# Mutations in an antibody Fv against an excisionase-family protein

The target is a DNA binding domain-containing protein of the excisionase family, from Alphaproteobacteria.

Target sequence: MTDFNKTQSPIAVSPNEAARLAGVGRTTLYAALATGELKSLKIGTRRLIKVTAIHDWLQLNEQRNGG

Starting Fv, numbered sequentially along each chain: VH: QVQLVQSGAEVKKPGSSVKVSCKASGYTFDEYHYSWVRQAPGQGLEYLGIILPEFGVANYNEKFKGRVTITADKSTSTAYMELSSLRSEDTAVYYCAREPGFDGPLYSEKNVWGQGTMVTVSS VL: DVVMTQSPLSLPVTLGQPASISCRSSQSLLRSNGDNQLYWFQQRPGQSPRRLIYKGSNRDSGVPDRFSGSGSGTDFTLKISRVEAEDVGVYYCMQGVQLLLTFGQGTKLEIK

In silico complex, binder last:
């Protein structure tokens, strides 16, 4: 293991943080949530996006752009 | 029953403002998004913008940016659209529509529109 | 902005005959999850618009099965297998890939 710091990332993040992590604008992120393309969950009043969902979303976009 | 009920028709002078209300009933208001669409007499549908009540976030058609304000009041389950600096070409029927939220089934949600609000802008 | 172009803009049809309406978008409406963010609406005279088809090909509840949607990416079609008198109105396509929604110009369906 050459980079231990990578294992300390949050498991889930806010929509604002998800947009920053994905490198997209907030409007793009909200559109992906609204279309069902990006998965989220609600805990109490907070909407959270699992980091794995962001990765899955980006991976799907990479596969489609490879065509 | 699930419905959107809009405020009544308005006659306005050029340069004034109008605020149209859209009251939701029969469901949880902030689980959905609300769009505003207008239709000038004999013309097609033109999108004004959308409000995401969960976050209080609105997004606007650039054509109307600076003149349109879309808001929501969770406590009264009501969305609002305000259009300022009215011109005669703003004469139209204004509709609110319920859009899918972030949760729930992708296909089974009812598409619900308000009855429309006629706004007439004349001297 | 995503531009939506419909054809034809006027569609006179004999009762009982098929009708077909084309919608073309300036950008792909196919999202990474495989869904096309394309919607069809019907507006009968004097009424609010009503959604017929969501995500390209899915019929809304209560919409007769003579209505069908097809296509993917940038090219979409709404078909009515047998036009009935109650189908008179204006039909719009709409894209949902962005929060800024846009409509096609509309297709006026009339009984000739």
């Amino acid at each position: 293991m050459t980079d231990f710091n990578k294992t300390q990332s949050p498991i889930a993040v806010s929509p604002n943080e998800a947009a920053r992590l994905a490198g997209v604008g907030r409007t793009t992120l909200y559109a992906a949530l609204a279309t069902g393309e990006l998965k989220s969950l609600k805990i109490g009043t907070r909407r959270l996006i699992k980091v794995t969902a962001i990765h899955d979303w980006l991976q799907l976009n990479e596969q489609r752009n490879g065509g | 029953q699930v419905q959107l009920v809009q405020s009544g028709a308005e006659v306005k002078k050029p340069g004034s403002s109008v605020k149209v209300s859209c009251k939701a009933s029969g469901y949880t208001f902030d689980e959905y998004h609300y769009s505003w669409v207008r239709q000038a007499p004999g013309q097609g549908l033109e999108y004004l913008g959308i409000i995401l009540p969960e976050f209080g976030v609105a997004n606007y058609n650039e054509k109307f940016k600076g003149r349109v304000t879309i808001t929501a009041d969770k406590s009264t389950s009501t969305a609002y659209m305000e259009l300022s600096s009215l011109r005669s070409e703003d004469t139209a029927v204004y509709y609110c529509a319920r859009e899918p939220g972030f949760d729930g089934p992708l296909y089974s949600e009812k598409n619900v529109w308000g009855q429309g609000t006629m706004v007439t802008v004349s001297s | 902005d995503v531009v939506m172009t419909q054809s034809p803009l006027s569609l006179p049809v004999t009762l009982g005959q098929p009708a077909s309406i084309s919608c073309r978008s300036s950008q792909s409406l196919l999202r990474s999850n495989g869904d096309n963010q394309l919607y069809w609406f019907q507006q009968r005279p004097g009424q609010s618009p009503r959604r017929l088809i969501y995500k390209g090909s899915n019929r809304d509840s209560g919409v007769p099965d003579r209505f069908s949607g097809s296509g993917s990416g940038t090219d979409f079609t709404l078909k009515i297998s047998r036009v009935e008198a109650e189908d008179v109105g204006v039909y719009y396509c709409m894209q949902g890939v962005q929060l800024l929604l846009t409509f096609g110009q509309g297709t006026k369906l009339e009984i000739k």

All structures and binding effects are computed with a model rather than measured.

## VH Val57Asp and VL Lys55Glu

VH Val57 in CDR-H2 rests against target Tyr30, and VL Lys55 in CDR-L2 grazes target Thr35. With both mutations applied, predicted binding stays about the same, and the starting design remains the incumbent. VH Asp57 keeps the tyrosine contact and adds a salt bridge to target Arg26, while VL Glu55 has no stable partner. The bridge brings no evident net gain.

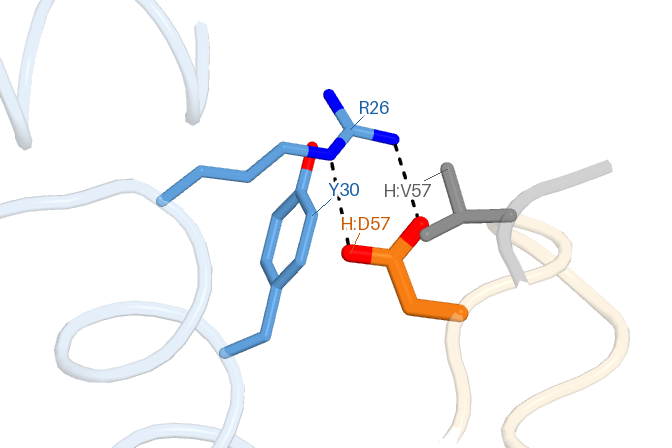
VH Val57Asp with target Arg26 and Tyr30, showing the old side chain in gray, the new in orange and target residues in blue. Dashes in these pictures mark polar contacts in a single prediction; the text counts only contacts that most of the models share.

## VH Leu52Asp and VL Gln37Leu

VH Leu52 in CDR-H2 contacts target Tyr30, and VL Gln37 in CDR-L1 contacts target Thr35. Once both are replaced, predicted affinity is far lower. The variant cannot be placed reliably, though a charge beside the aromatic ring is a plausible cost.

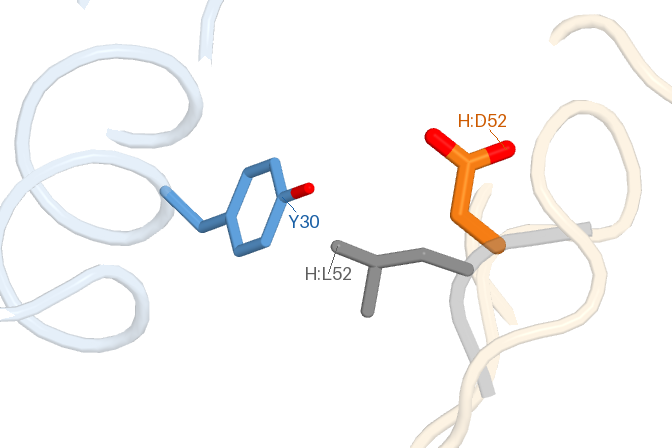
VH Leu52Asp with target Tyr30, overlaid on the earlier pose.

## VH Phe55Glu and VL Gln37Met

VH Phe55 in CDR-H2 lies against target Pro15, Tyr30 and Arg47, and VL Gln37 meets target Thr35. In short, this pair is predicted to bind worse. No dependable pose emerges to show which mutation is responsible.

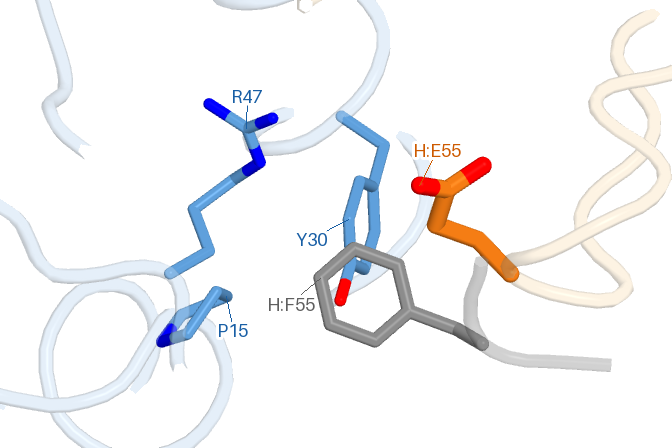
VH Phe55Glu with target Pro15, Tyr30 and Arg47.

## VL Ser32Arg and VL Gly96Lys

VL Ser32 in CDR-L1 hydrogen-bonds to target Glu37 and Asn61 and touches Leu60, while VL Gly96 in CDR-L3 brushes target Thr35. The variant's predicted interface is better than the incumbent's, and both mutations are carried forward. VL Arg32 lies against target Leu60 without the serine's hydrogen bonds, and VL Lys96 remains marginal. VH His33 gains contact with target Ala34 as VH Leu52 leaves target Tyr30. These exchanges do not clearly explain the gain.

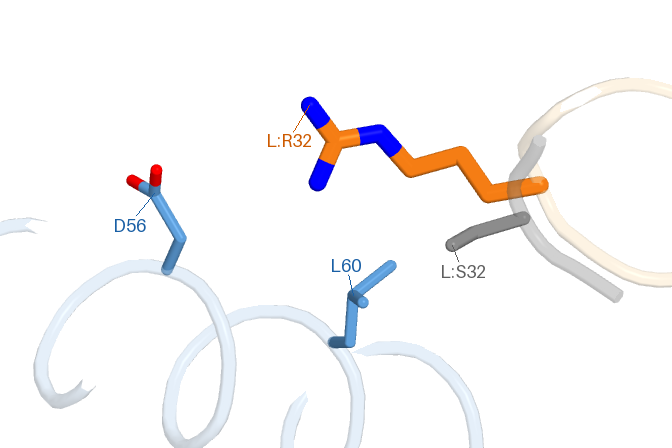
VL Ser32Arg with target Asp56 and Leu60, the old binder overlaid on the new pose.

## VH Val57Ile and VH Asp103Glu

VH Val57 touches target Tyr30, and VH Asp103 in CDR-H3 forms a salt bridge with target Arg47. Introduced together, the mutations impair modelled binding. VH Ile57 retains its contact, but VH Glu103 lies against target Gly36 and loses the bridge. The extra methylene probably misplaces the carboxylate.

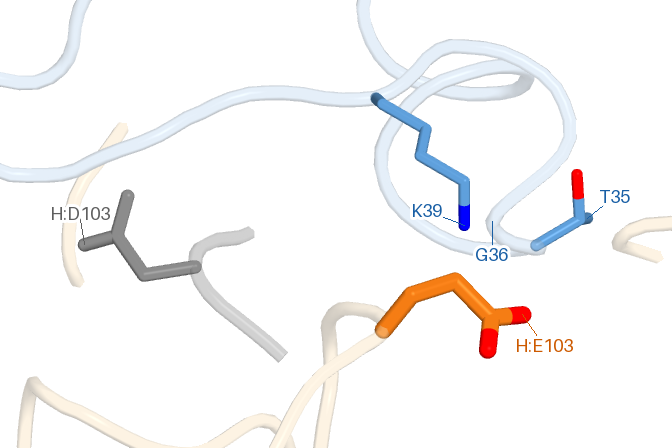
VH Asp103Glu with target Thr35, Gly36 and Lys39, the old binder overlaid on the new pose.

## VH His33Ile and VH Asn59Ser

VH His33 in CDR-H1 contacts target Ala34, and VH Asn59 in CDR-H2 just reaches target Thr27. When these mutations are applied, binding is expected to weaken. VH Ile33 keeps the alanine contact, and VH Ser59 makes no lasting one. VH Glu31 gains a salt bridge to target Lys42 and VH Leu52 regains target Tyr30, so the contacts leave the decline unexplained.

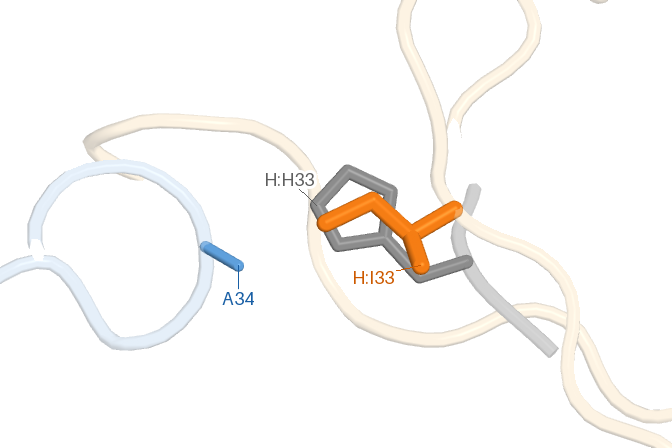
VH His33Ile with target Ala34.

## VH Asp103Phe and VL Arg32Ile

VH Asp103 pairs with target Arg47, and VL Arg32 leans on target Leu60. With both hydrophobic replacements in the sequence, computed affinity is much lower. The pose is uncertain, but phenylalanine cannot form the salt bridge, which may account for part of the loss.

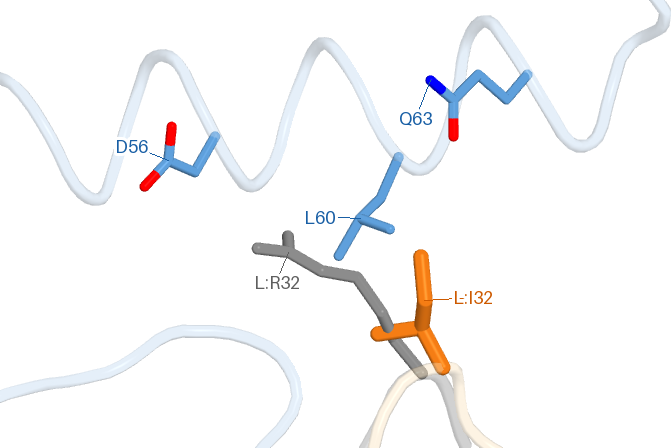
VL Arg32Ile with target Asp56, Leu60 and Gln63, overlaid on the earlier pose.

## VH Leu52Met and VL Val97Leu

In the incumbent, VH Leu52 contacts target Ala34, and VL Val97 in CDR-L3 skims target Thr35. The prediction for this pair is better binding, and the variant becomes the incumbent. VH Met52 reaches target Tyr30, while VL Leu97 stays peripheral. Flexible methionine may fit the ring better than branched leucine, although the mutations are not separated here.

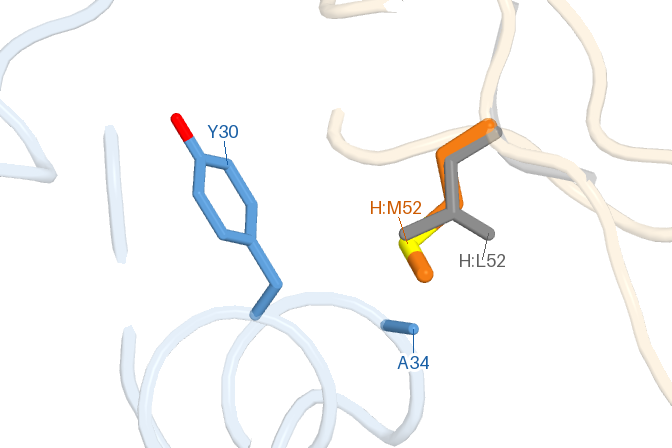
VH Leu52Met with target Tyr30 and Ala34.

## VH Val57Ile and VH Phe102Tyr

VH Val57 contacts target Tyr30, and VH Phe102 in CDR-H3 sits among target Leu33, Ala34 and Arg47. The modelled interface is far worse than the incumbent's. The pose shifts: VH Ile57 keeps its contact, VH Tyr102 retains only target Arg47, and VH Asp103 loses its salt bridge. The added hydroxyl may be poorly tolerated in this largely nonpolar site.

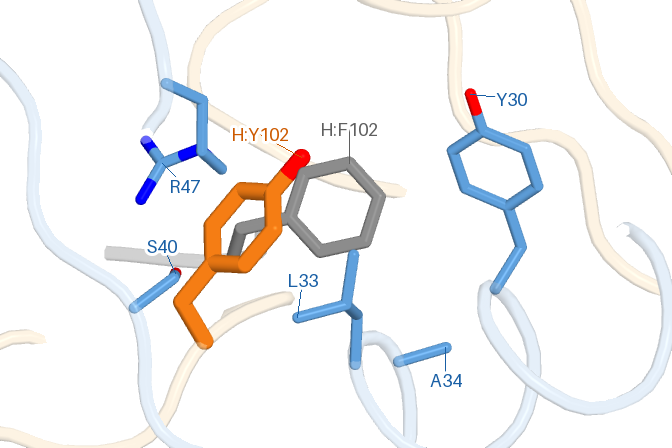
VH Phe102Tyr with target Tyr30, Leu33, Ala34, Ser40 and Arg47.

## VL Arg32Tyr and VL Arg59Leu

VL Arg32 touches target Leu60 and hydrogen-bonds to Gln63, whereas VL Arg59 in CDR-L2 has no consistent target contact. In this binder, the pair has little effect on predicted binding and is not retained. VL Tyr32 preserves only the leucine contact, suggesting that the hydrogen bond is dispensable.

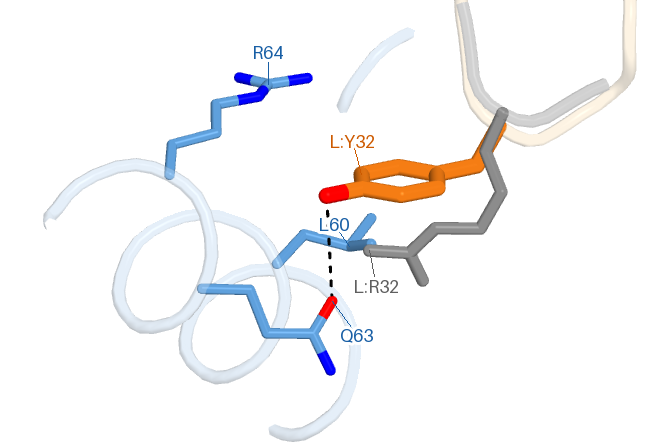
VL Arg32Tyr with target Leu60, Gln63 and Arg64.

## VH Glu54Ser and VH Asn59Gly

VH Glu54 in CDR-H2 forms a salt bridge with target Arg47, and VH Asn59 grazes target Thr27. When both are mutated, binding is predicted to weaken sharply. No reliable pose results. Loss of the charge and a more flexible loop are both possible causes.

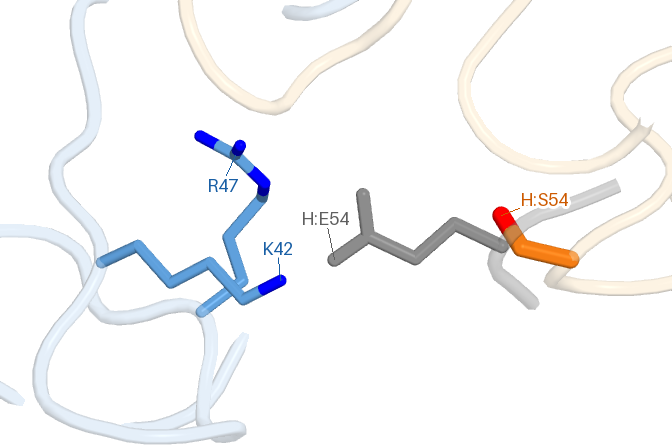
VH Glu54Ser with target Lys42 and Arg47.

## VH Glu54Asp and VH Asp103Pro

Both original acids form salt bridges with target Arg47. Once the mutations are in place, expected affinity is far lower. The new contacts are uncertain, but shortening one acid and replacing the other with rigid, uncharged proline could disrupt both bridges.

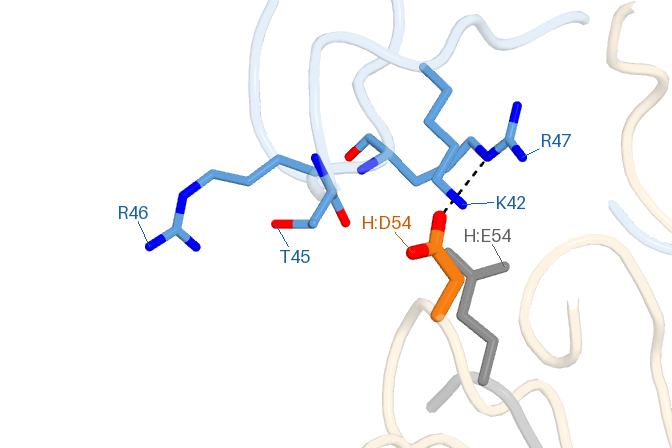
VH Glu54Asp with target Lys42, Thr45, Arg46 and Arg47.

## VH Met52Leu and VL Arg32Tyr

VH Met52 rests on target Tyr30, and VL Arg32 contacts target Leu60 and Gln63. In brief, predicted binding is worse. VH Leu52 only brushes target Tyr30 and Ala34, while VL Tyr32 keeps target Leu60. Because VL Arg32Tyr is tolerated alongside VL Arg59Leu, lost methionine packing is the likelier cause.

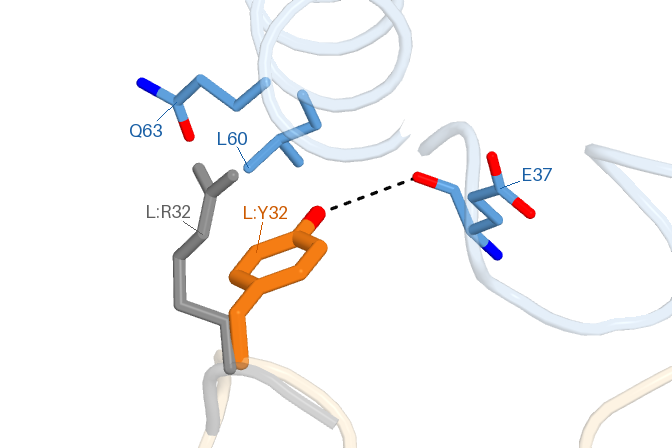
VL Arg32Tyr with target Glu37, Leu60 and Gln63.

## VH His33Phe and VL Arg32Ser

VH His33 touches target Ala34, and VL Arg32 reaches target Leu60 and Gln63. The computed interface is worse than that of the incumbent. VH Phe33 maintains the alanine contact, but VL Ser32 scarcely reaches the leucine. Reduced packing may matter, though an effect of replacing the histidine cannot be excluded.

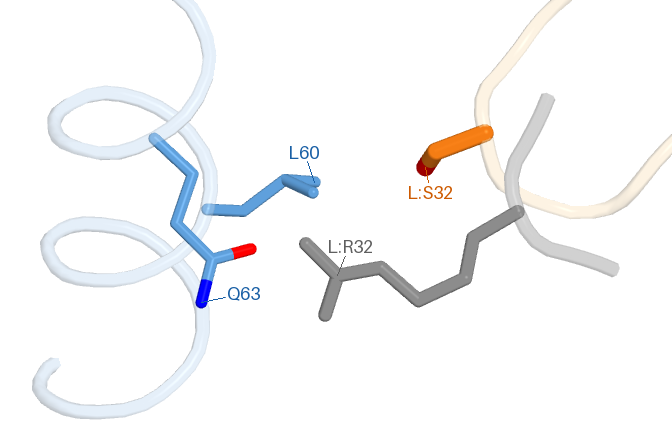
VL Arg32Ser with target Leu60 and Gln63.

## VH Asn59His and VH Phe102Trp

VH Asn59 lightly touches target Thr27, and VH Phe102 contacts target Leu33, Ala34 and Arg47. Together, the mutations severely impair predicted binding. VH His59 has no stable partner, and VH Trp102 keeps target Leu33 and Ala34 but loses Arg47. The larger ring may fit poorly beside the arginine.

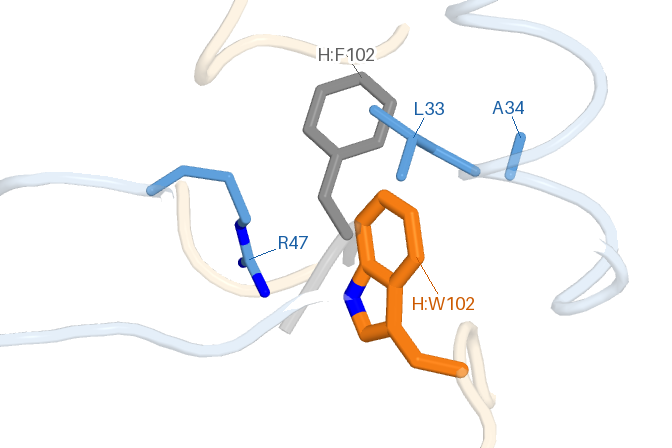
VH Phe102Trp with target Leu33, Ala34 and Arg47, the old binder overlaid on the new pose.

## VH Phe55Glu and VL Arg31Gly

VH Phe55 contacts target Pro15, Tyr30 and Arg47. VL Arg31 in CDR-L1 lies against target Thr35 and hydrogen-bonds to its backbone. With both mutations applied, binding is expected to strengthen, and the variant becomes the incumbent.

VH Glu55 stays against target Tyr30 and forms a salt bridge with Arg47, while VH Glu54 switches from that arginine to target Lys42. VL Gly31 makes little contact, but the backbones of VL Leu30 and VL Arg32 now hydrogen-bond to target Arg64 and Glu37, respectively. VL Arg32 leaves target Leu60, and VH His33 leaves target Ala34.

The added acid may let CDR-H2 engage both basic residues, and glycine may let CDR-L1 settle differently. Since VH Phe55Glu fares worse with VL Gln37Met in the starting design, it cannot be credited alone.

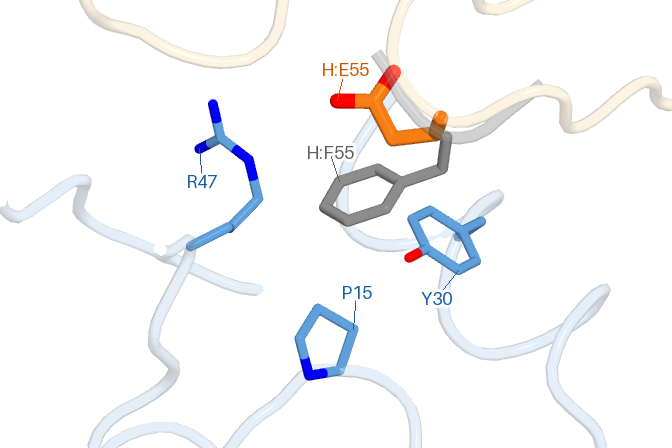
VH Phe55Glu with target Pro15, Tyr30 and Arg47.

## The resulting design and the target's preferences

The best design carries VH Leu52Met and Phe55Glu with VL Arg31Gly, Ser32Arg, Gly96Lys and Val97Leu. Its interface is modelled with confidence, and its predicted binding is far better than that of the starting Fv.

Final sequence: VH: QVQLVQSGAEVKKPGSSVKVSCKASGYTFDEYHYSWVRQAPGQGLEYLGIIMPEEGVANYNEKFKGRVTITADKSTSTAYMELSSLRSEDTAVYYCAREPGFDGPLYSEKNVWGQGTMVTVSS VL: DVVMTQSPLSLPVTLGQPASISCRSSQSLLGRNGDNQLYWFQQRPGQSPRRLIYKGSNRDSGVPDRFSGSGSGTDFTLKISRVEAEDVGVYYCMQKLQLLLTFGQGTKLEIK

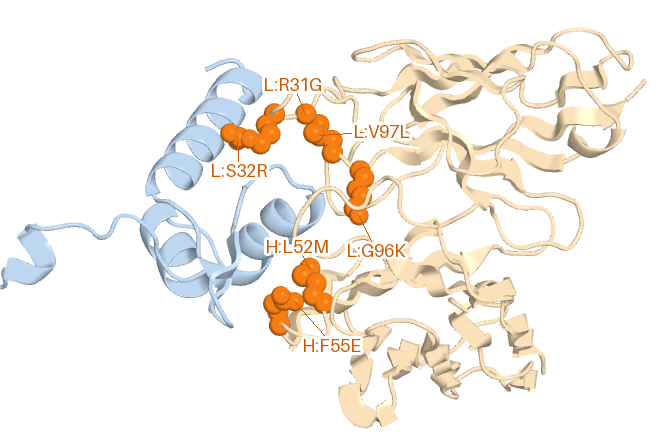
The final complex, with the target in pale blue, the binder in pale orange and mutated side chains as orange spheres.

The predictions favor acids facing the target's basic patch: VH Glu55 and Asp103 at target Arg47, and VH Glu54 at target Lys42. Beside them, they favor nonpolar packing, with VH Met52 and Val57 on target Tyr30, and VH Phe102 among target Tyr30, Leu33, Ala34 and Arg47. VH position 57 also appears to tolerate aspartate.

VL Leu99 covers target Ala31, Ala34 and Thr35, and VL Leu97 meets target Glu37. The favored CDR-L1 has VL Gly31 followed by a long side chain, with backbone hydrogen bonds to target Glu37 and Arg64, although VL Arg32 sits near the like charge of target Lys39.

The predictions argue against enlarging VH Phe102, removing or resizing the acids at VH positions 54 and 103, and placing aspartate at VH position 52. Variants that replace VH His33, VH Asn59 or VL Gln37 also fare worse. Every variant contains paired mutations, so these preferences for individual positions remain inferences.